The target was a DUF4398 domain-containing protein from Marinobacter, possibly represented here by a single domain. Its site was a long helical surface running from R76 to Q119, where nonpolar residues such as L88, L102, I109 and L116 lay among charged side chains.

Target sequence: MFSRVLPILVTGAFLTGCATNPGPKPDDQLASAQSALQSAANAGGEDTEPSMVAAAREKVATAESLITEERYGEARRLLEQAEVDARLAEARAETQKVRDELGDVRASIDSLRRNLENQN

The first parent was an 87-residue minibinder that met this surface with its second and third helices. Each variant was compared with its parent, the best design up to that point. All structures and binding effects were predicted by computation, and none was measured.

Starting binder sequence: SLLSALRSLLASVRRARRRGSPGSVRELIKEVIKALLGVEQGPDEDGNEEKIDALDEITDVLIEILEDDPAAEEREAEERREAAAAR

## Variant 1

Four edits, L to F at position 62, I to A at 63, E to K at 73 and E to D at 78, were computed to be unfavorable. The variant could not be placed reliably on the target. In the parent, L62 lay against target V105 and R106, and E78 formed a salt bridge with target R92. A bulkier ring or a shorter acid may have fitted poorly.

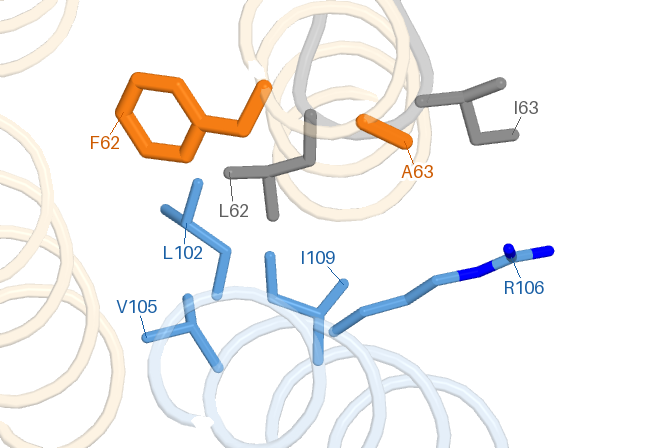
L to F at 62 and I to A at 63, overlaid on the parent's pose near target L102, V105, R106 and I109, with old side chains gray, new ones orange and target residues blue. These views use one predicted model apiece and draw its polar contacts as dashes; the text counts only contacts that most of the models share.

## Variant 2

D to G at position 68 and E to H at 78 were predicted to weaken binding, and the pose was again uncertain. Binder D68 had made no consistent contact, though glycine can destabilize a helix. Histidine could not supply the negative charge that E78 had offered target R92.

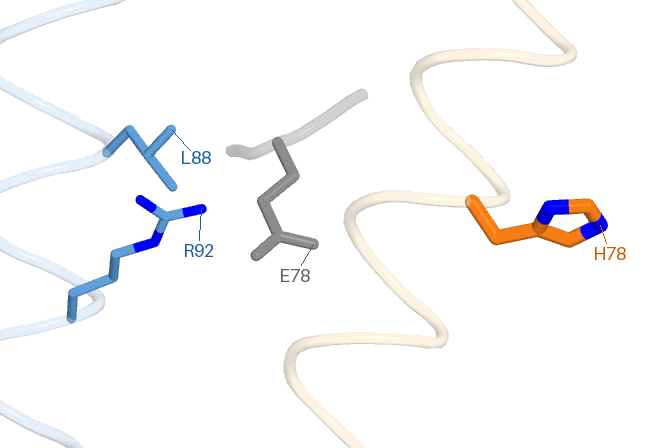
E to H at 78, overlaid on the parent's pose beside target L88 and R92.

## Variant 3

Weaker binding was predicted for I to F at position 52, L to Y at 62 and E to Q at 73. No dependable pose emerged. Binder I52 had rested on target L116 and L62 on target V105 and R106, so aromatic rings may have crowded surfaces suited to aliphatic chains.

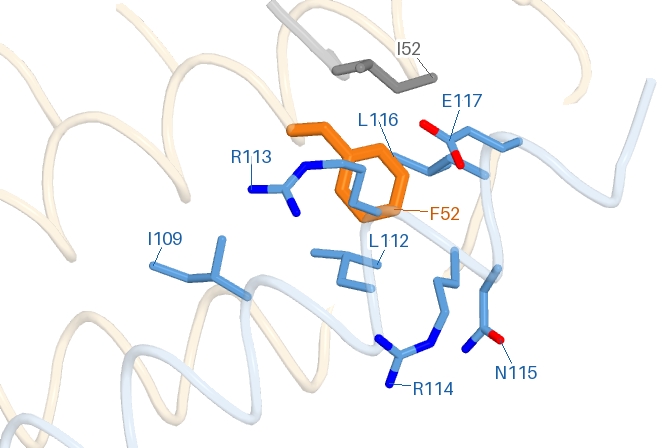
I to F at 52, overlaid on the parent's pose near target L112, R113 and L116.

## Variant 4

R to F at position 26, N to P at 48 and E to I at 74 left predicted binding essentially unchanged. The binder gave up salt bridges to target E94 and R92 and a hydrogen bond to the backbone of target L116. Its new I74 nestled against target A91, R92 and T95, perhaps compensating through nonpolar contact.

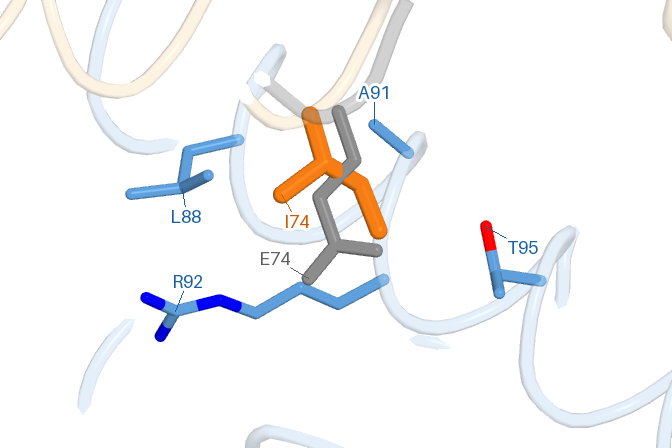
E to I at 74, with target L88, A91, R92 and T95.

## Variant 5

P to I at position 22, E to Q at 40 and R to H at 81 were computed to be favorable, and this variant became the parent. Binder H81 kept the arginine's contacts with target V84, D85 and L88, but met D85 through a hydrogen bond instead of a salt bridge. Q40 stayed on target L112, while position 22 left target E94. Binder L66 reached target V98, but other contacts were lost, and the gain had no evident single cause.

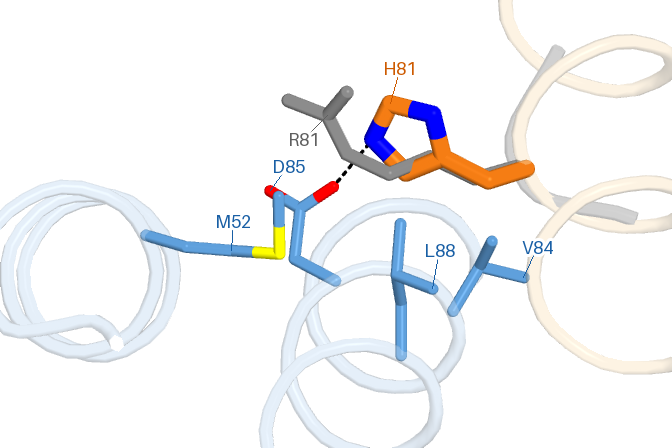
R to H at 81, with target V84, D85 and L88.

## Variant 6

I to R at position 29, L to V at 66 and H to R at 81 were predicted to weaken binding greatly. The model could not settle on a pose. Binder I29 had lain on target L102, where a charge would plausibly be costly to bury. The other edits shortened the side chain facing target V98 and R99 and restored arginine opposite target D85.

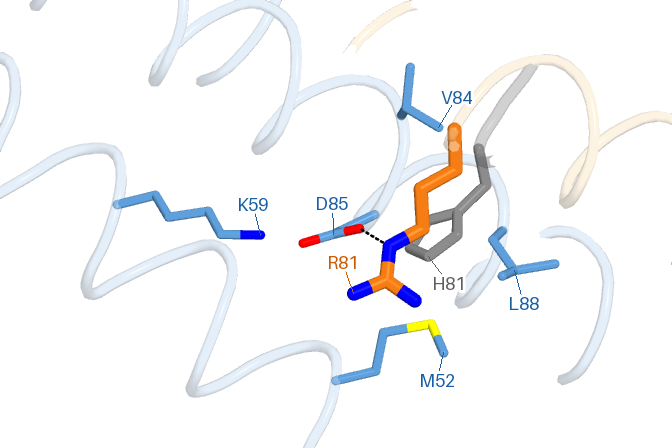
H to R at 81, with target V84, D85 and L88.

## Variant 7

The combination of L to G at position 28, E to A at 73 and H to R at 81 was computed to be unfavorable. Binder R81 regained its salt bridge with target D85, but Q40 left target L112 and L66 left target V98. Position 28 had no stable target contact before or after, so glycine may have acted by loosening the second helix.

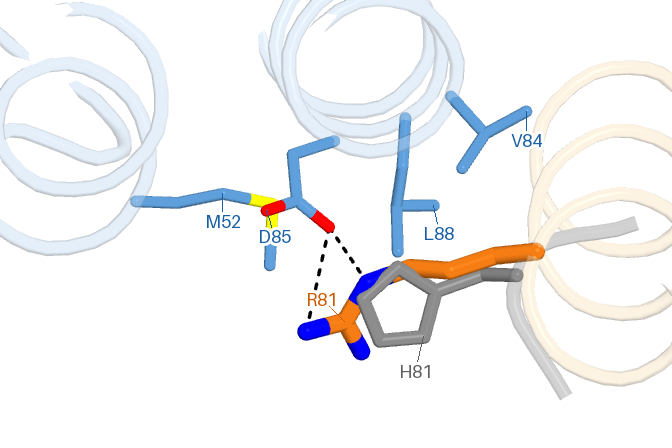
H to R at 81, beside target M52, V84, D85 and L88.

## Variant 8

Stronger binding was predicted for I to L at position 29, D to S at 60, L to V at 66 and A to G at 86, all of which were carried forward. Binder L29 retained target L102 and added E101. S60 replaced a salt bridge to target R106 with a hydrogen bond, V66 kept target R99 but not V98, and G86 made no consistent contact. Valine at 66 also appeared in variant 6, suggesting that it alone had not caused that result.

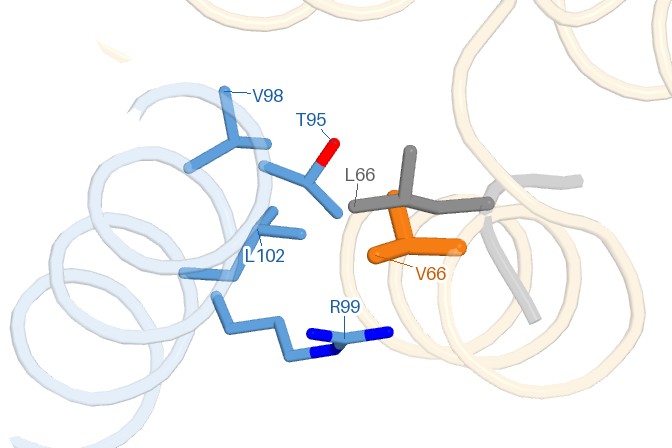
L to V at 66, with target T95, V98, R99 and L102.

## Variant 9

I to R at position 33, D to N at 44 and H to V at 81 were computed to be about neutral. Binder R33 still touched target V105, probably through its hydrocarbon stem, and N44 preserved a hydrogen bond to target Q119. V81 exchanged target V84 and D85 for R87, and binder E78 lost its salt bridge to target R92, so those pairings appeared dispensable here.

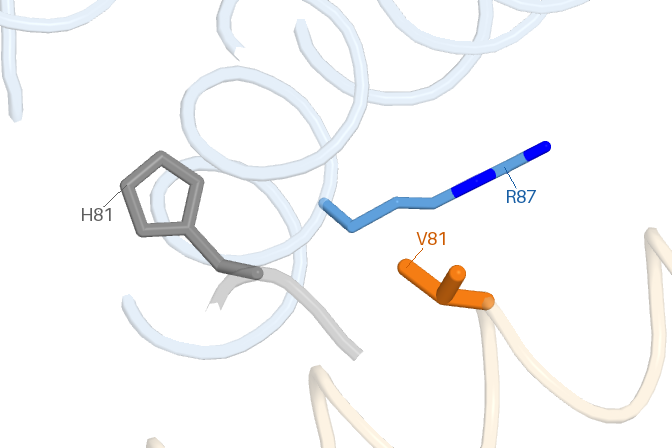
H to V at 81 near target R87, with the parent overlaid on the new pose.

## Variant 10

Predicted binding hardly changed with R to A at position 17 and N to R at 48. Position 17 lay in a binder loop with no lasting target contact, and position 48 merely went from grazing target L116 to grazing L112.

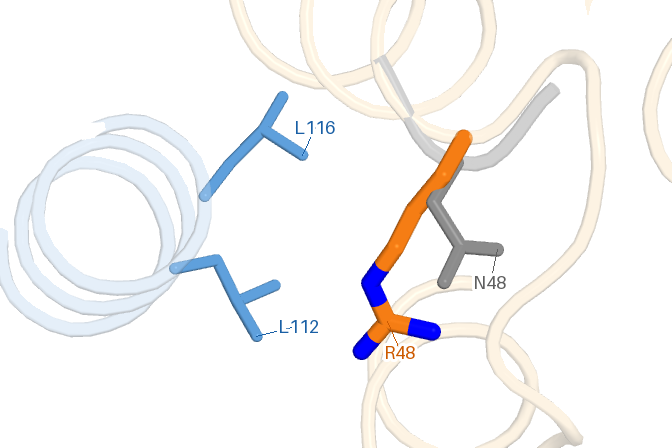
N to R at 48, with target L112 and L116.

## Variant 11

V to D at position 25, R to E at 26, E to Y at 74 and E to K at 78 were computed to be highly unfavorable. No trustworthy pose remained. The edits put acids near target E94 and V98, removed the binder's acidic partners for target R92 and set a lysine in place of one. Repulsion between like charges was a plausible contributor.

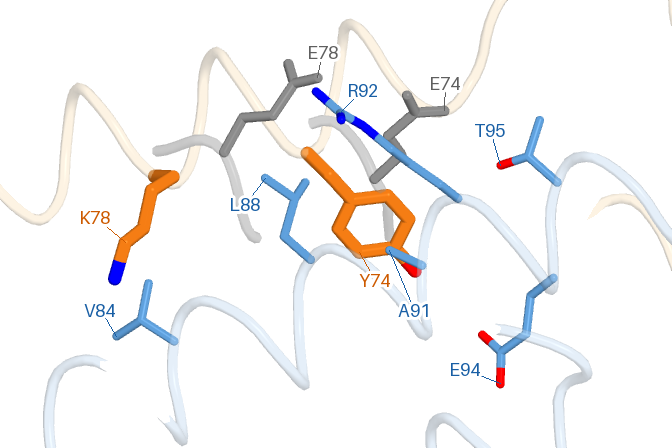
E to Y at 74 and E to K at 78, overlaid on the parent's pose near target L88, A91, R92 and T95.

## Variant 12

R to L at position 26 and P to A at 70 were predicted to strengthen binding, giving a new parent with a shifted pose. Where R26 had only brushed target E94 and V98, L26 settled onto E101 and L102, taking over from binder L29. Binder K30 gained a salt bridge to target E101, and I33 moved from target V105 to I109 and L112. A70 lightly touched target T95 and R99, and removing proline may also have regularized the third helix.

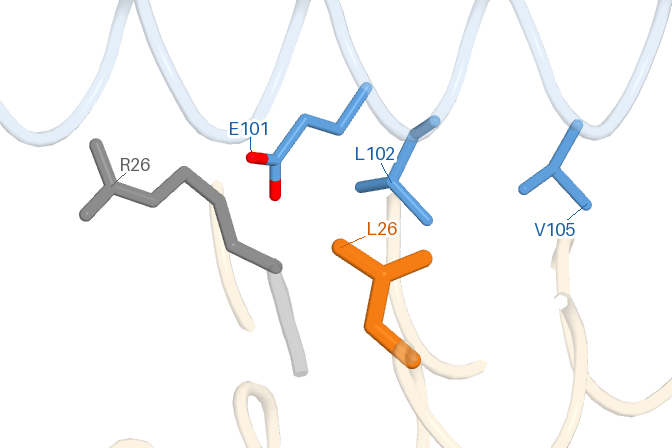
R to L at 26 near target E101, L102 and V105, with the parent overlaid on the new pose.

## Variant 13

K to Q at position 30, L to Y at 37, I to D at 52 and T to S at 59 were predicted to weaken binding sharply. The pose shifted, Q30 lacked the salt bridge to target E101, and Y37 met target L116 instead of L112. Binder D52 paired with target R113, but surrendered the isoleucine's contacts with L112 and L116 and approached the like-charged E117. The new salt bridge was apparently poor compensation.

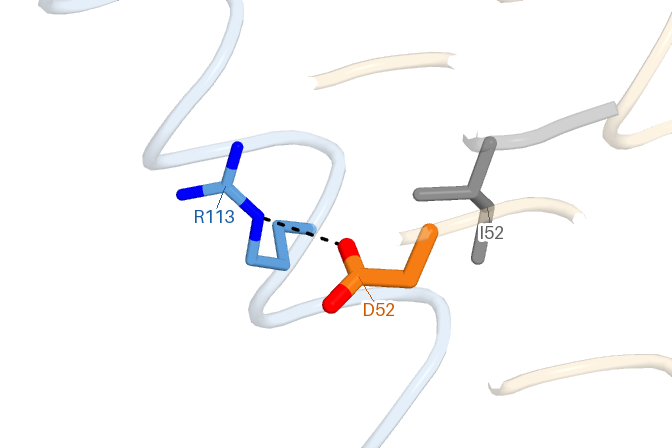
I to D at 52 near target R113, with the parent overlaid on the new pose.

## Variant 14

S to E at position 60 and E to L at 67 were computed to be strongly unfavorable. Binder E60 gained a salt bridge to target R106, while L67 lost the one to target R99. The pose moved, separating binder L26 and K30 from their partners at target E101 and L102. The location of an ion pair may therefore have mattered for holding the helices in register.

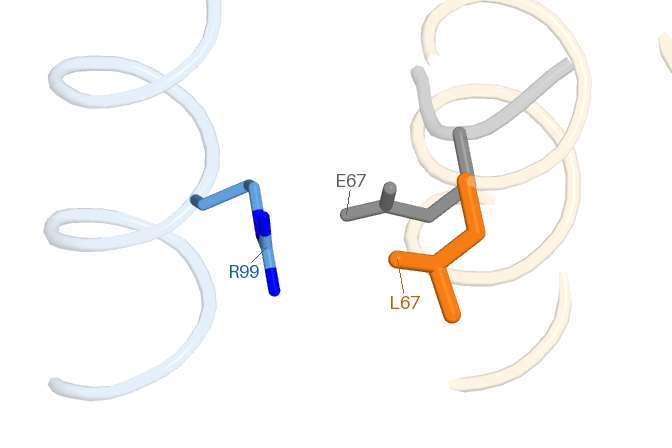
E to L at 67, with target R99.

## Variant 15

N to D at position 48, E to I at 73 and A to L at 84 were predicted to strengthen binding, and were retained. Binder D48 stayed on target L116. Light touches became firmer contacts, with I73 against target A91 and L84 against target E80 and Q81. Added nonpolar bulk probably helped seat this end of the helix, although neither edit was tested alone.

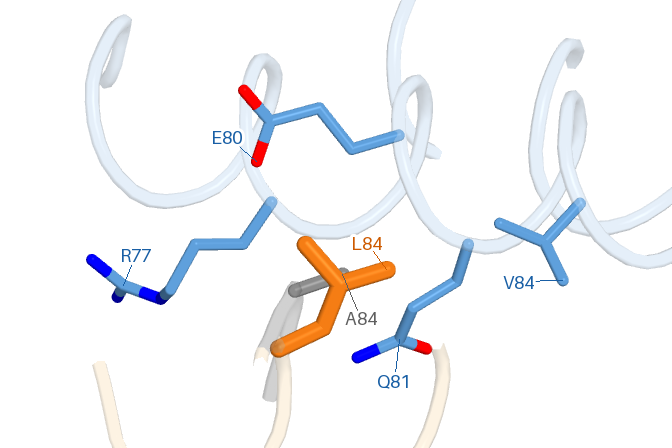
A to L at binder position 84, with target R77, E80, Q81 and V84.

## Variant 16

Much weaker binding was predicted for I to V at position 22, G to Y at 42 and D to E at 53. Positions 22 and 42 lost only marginal contacts, but E53 failed to keep the salt bridge to target R113, suggesting that length mattered as well as charge. Binder L26 also left target L102, and I33 left target S108 and L112.

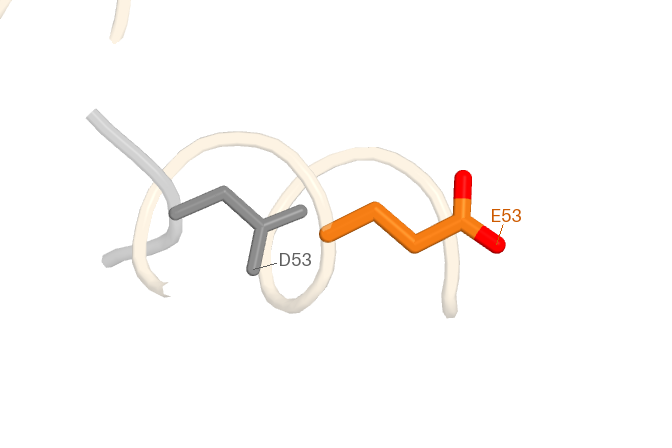
D to E at 53, with the parent overlaid on the new pose and no target residue near enough to draw.

## Variant 17

L to M at position 26, D to I at 48, I to S at 52 and E to Y at 67 were computed to be very unfavorable. In a shifted pose, M26 lost target L102 and I48 moved from target L116 to Q119. The small, polar S52 only skimmed the patch that isoleucine had covered, and Y67 lacked the salt bridge to target R99. Any of these losses could have contributed.

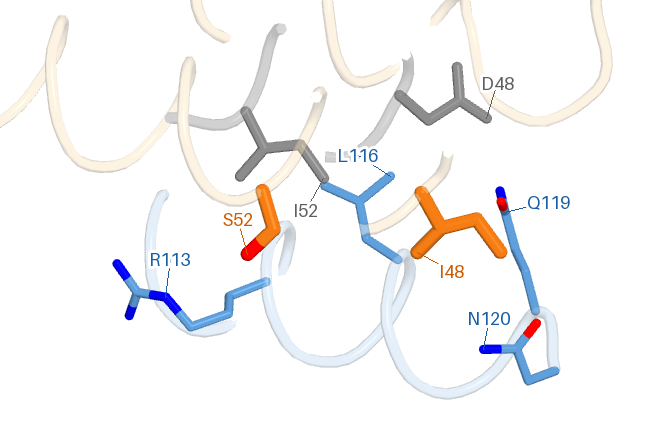
I to S at 52 and D to I at 48 near target R113, L116, Q119 and N120, with the parent overlaid on the new pose.

## What the predictions favored

Variant 15 was the best design overall, with a confidently modelled interface and far stronger predicted binding than the start. It carried the edits of variants 5, 8, 12 and 15.

Final binder sequence: SLLSALRSLLASVRRARRRGSIGSVLELLKEVIKALLGVQQGPDEDGDEEKIDALDEITSVLIEIVEDDAAAIEREAEERHEALAGR

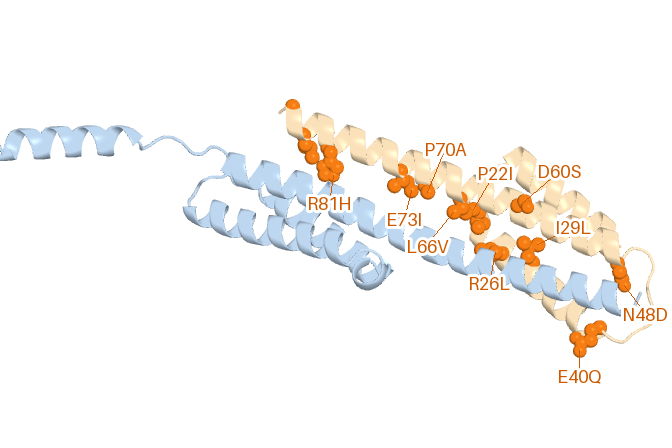
The final complex, with the target pale blue, the binder pale orange and side chains that differ from the start as orange spheres.

Because edits came in groups, preferences at single positions remained inferences. The predictions favored aliphatic side chains along the target's nonpolar stripe: binder L26, L62 and I63 on target L102, I33 and L55 on I109, and I33, L36, L37 and I52 around L112, with I52 also covering L116. Farther along, binder I73, A77 and L84 met target A91, L88 and the E80–Q81 pair, respectively.

Complementary charges bordered this stripe. Binder K30 paired with target E101, D53 and D56 with R113, E67 with R99, and E74 with R92. Binder positions 48, 74 and 81 tolerated some variety, and an extra salt bridge did not guarantee stronger predicted binding.

The computed results argued against aromatic rings at binder positions 52 and 62, small or acidic polar residues at 52, arginine at 29, a longer acid at 53, and replacing E67 or E78. Above all, they favored continuous, well-fitted nonpolar contact flanked by charges that reached their partners.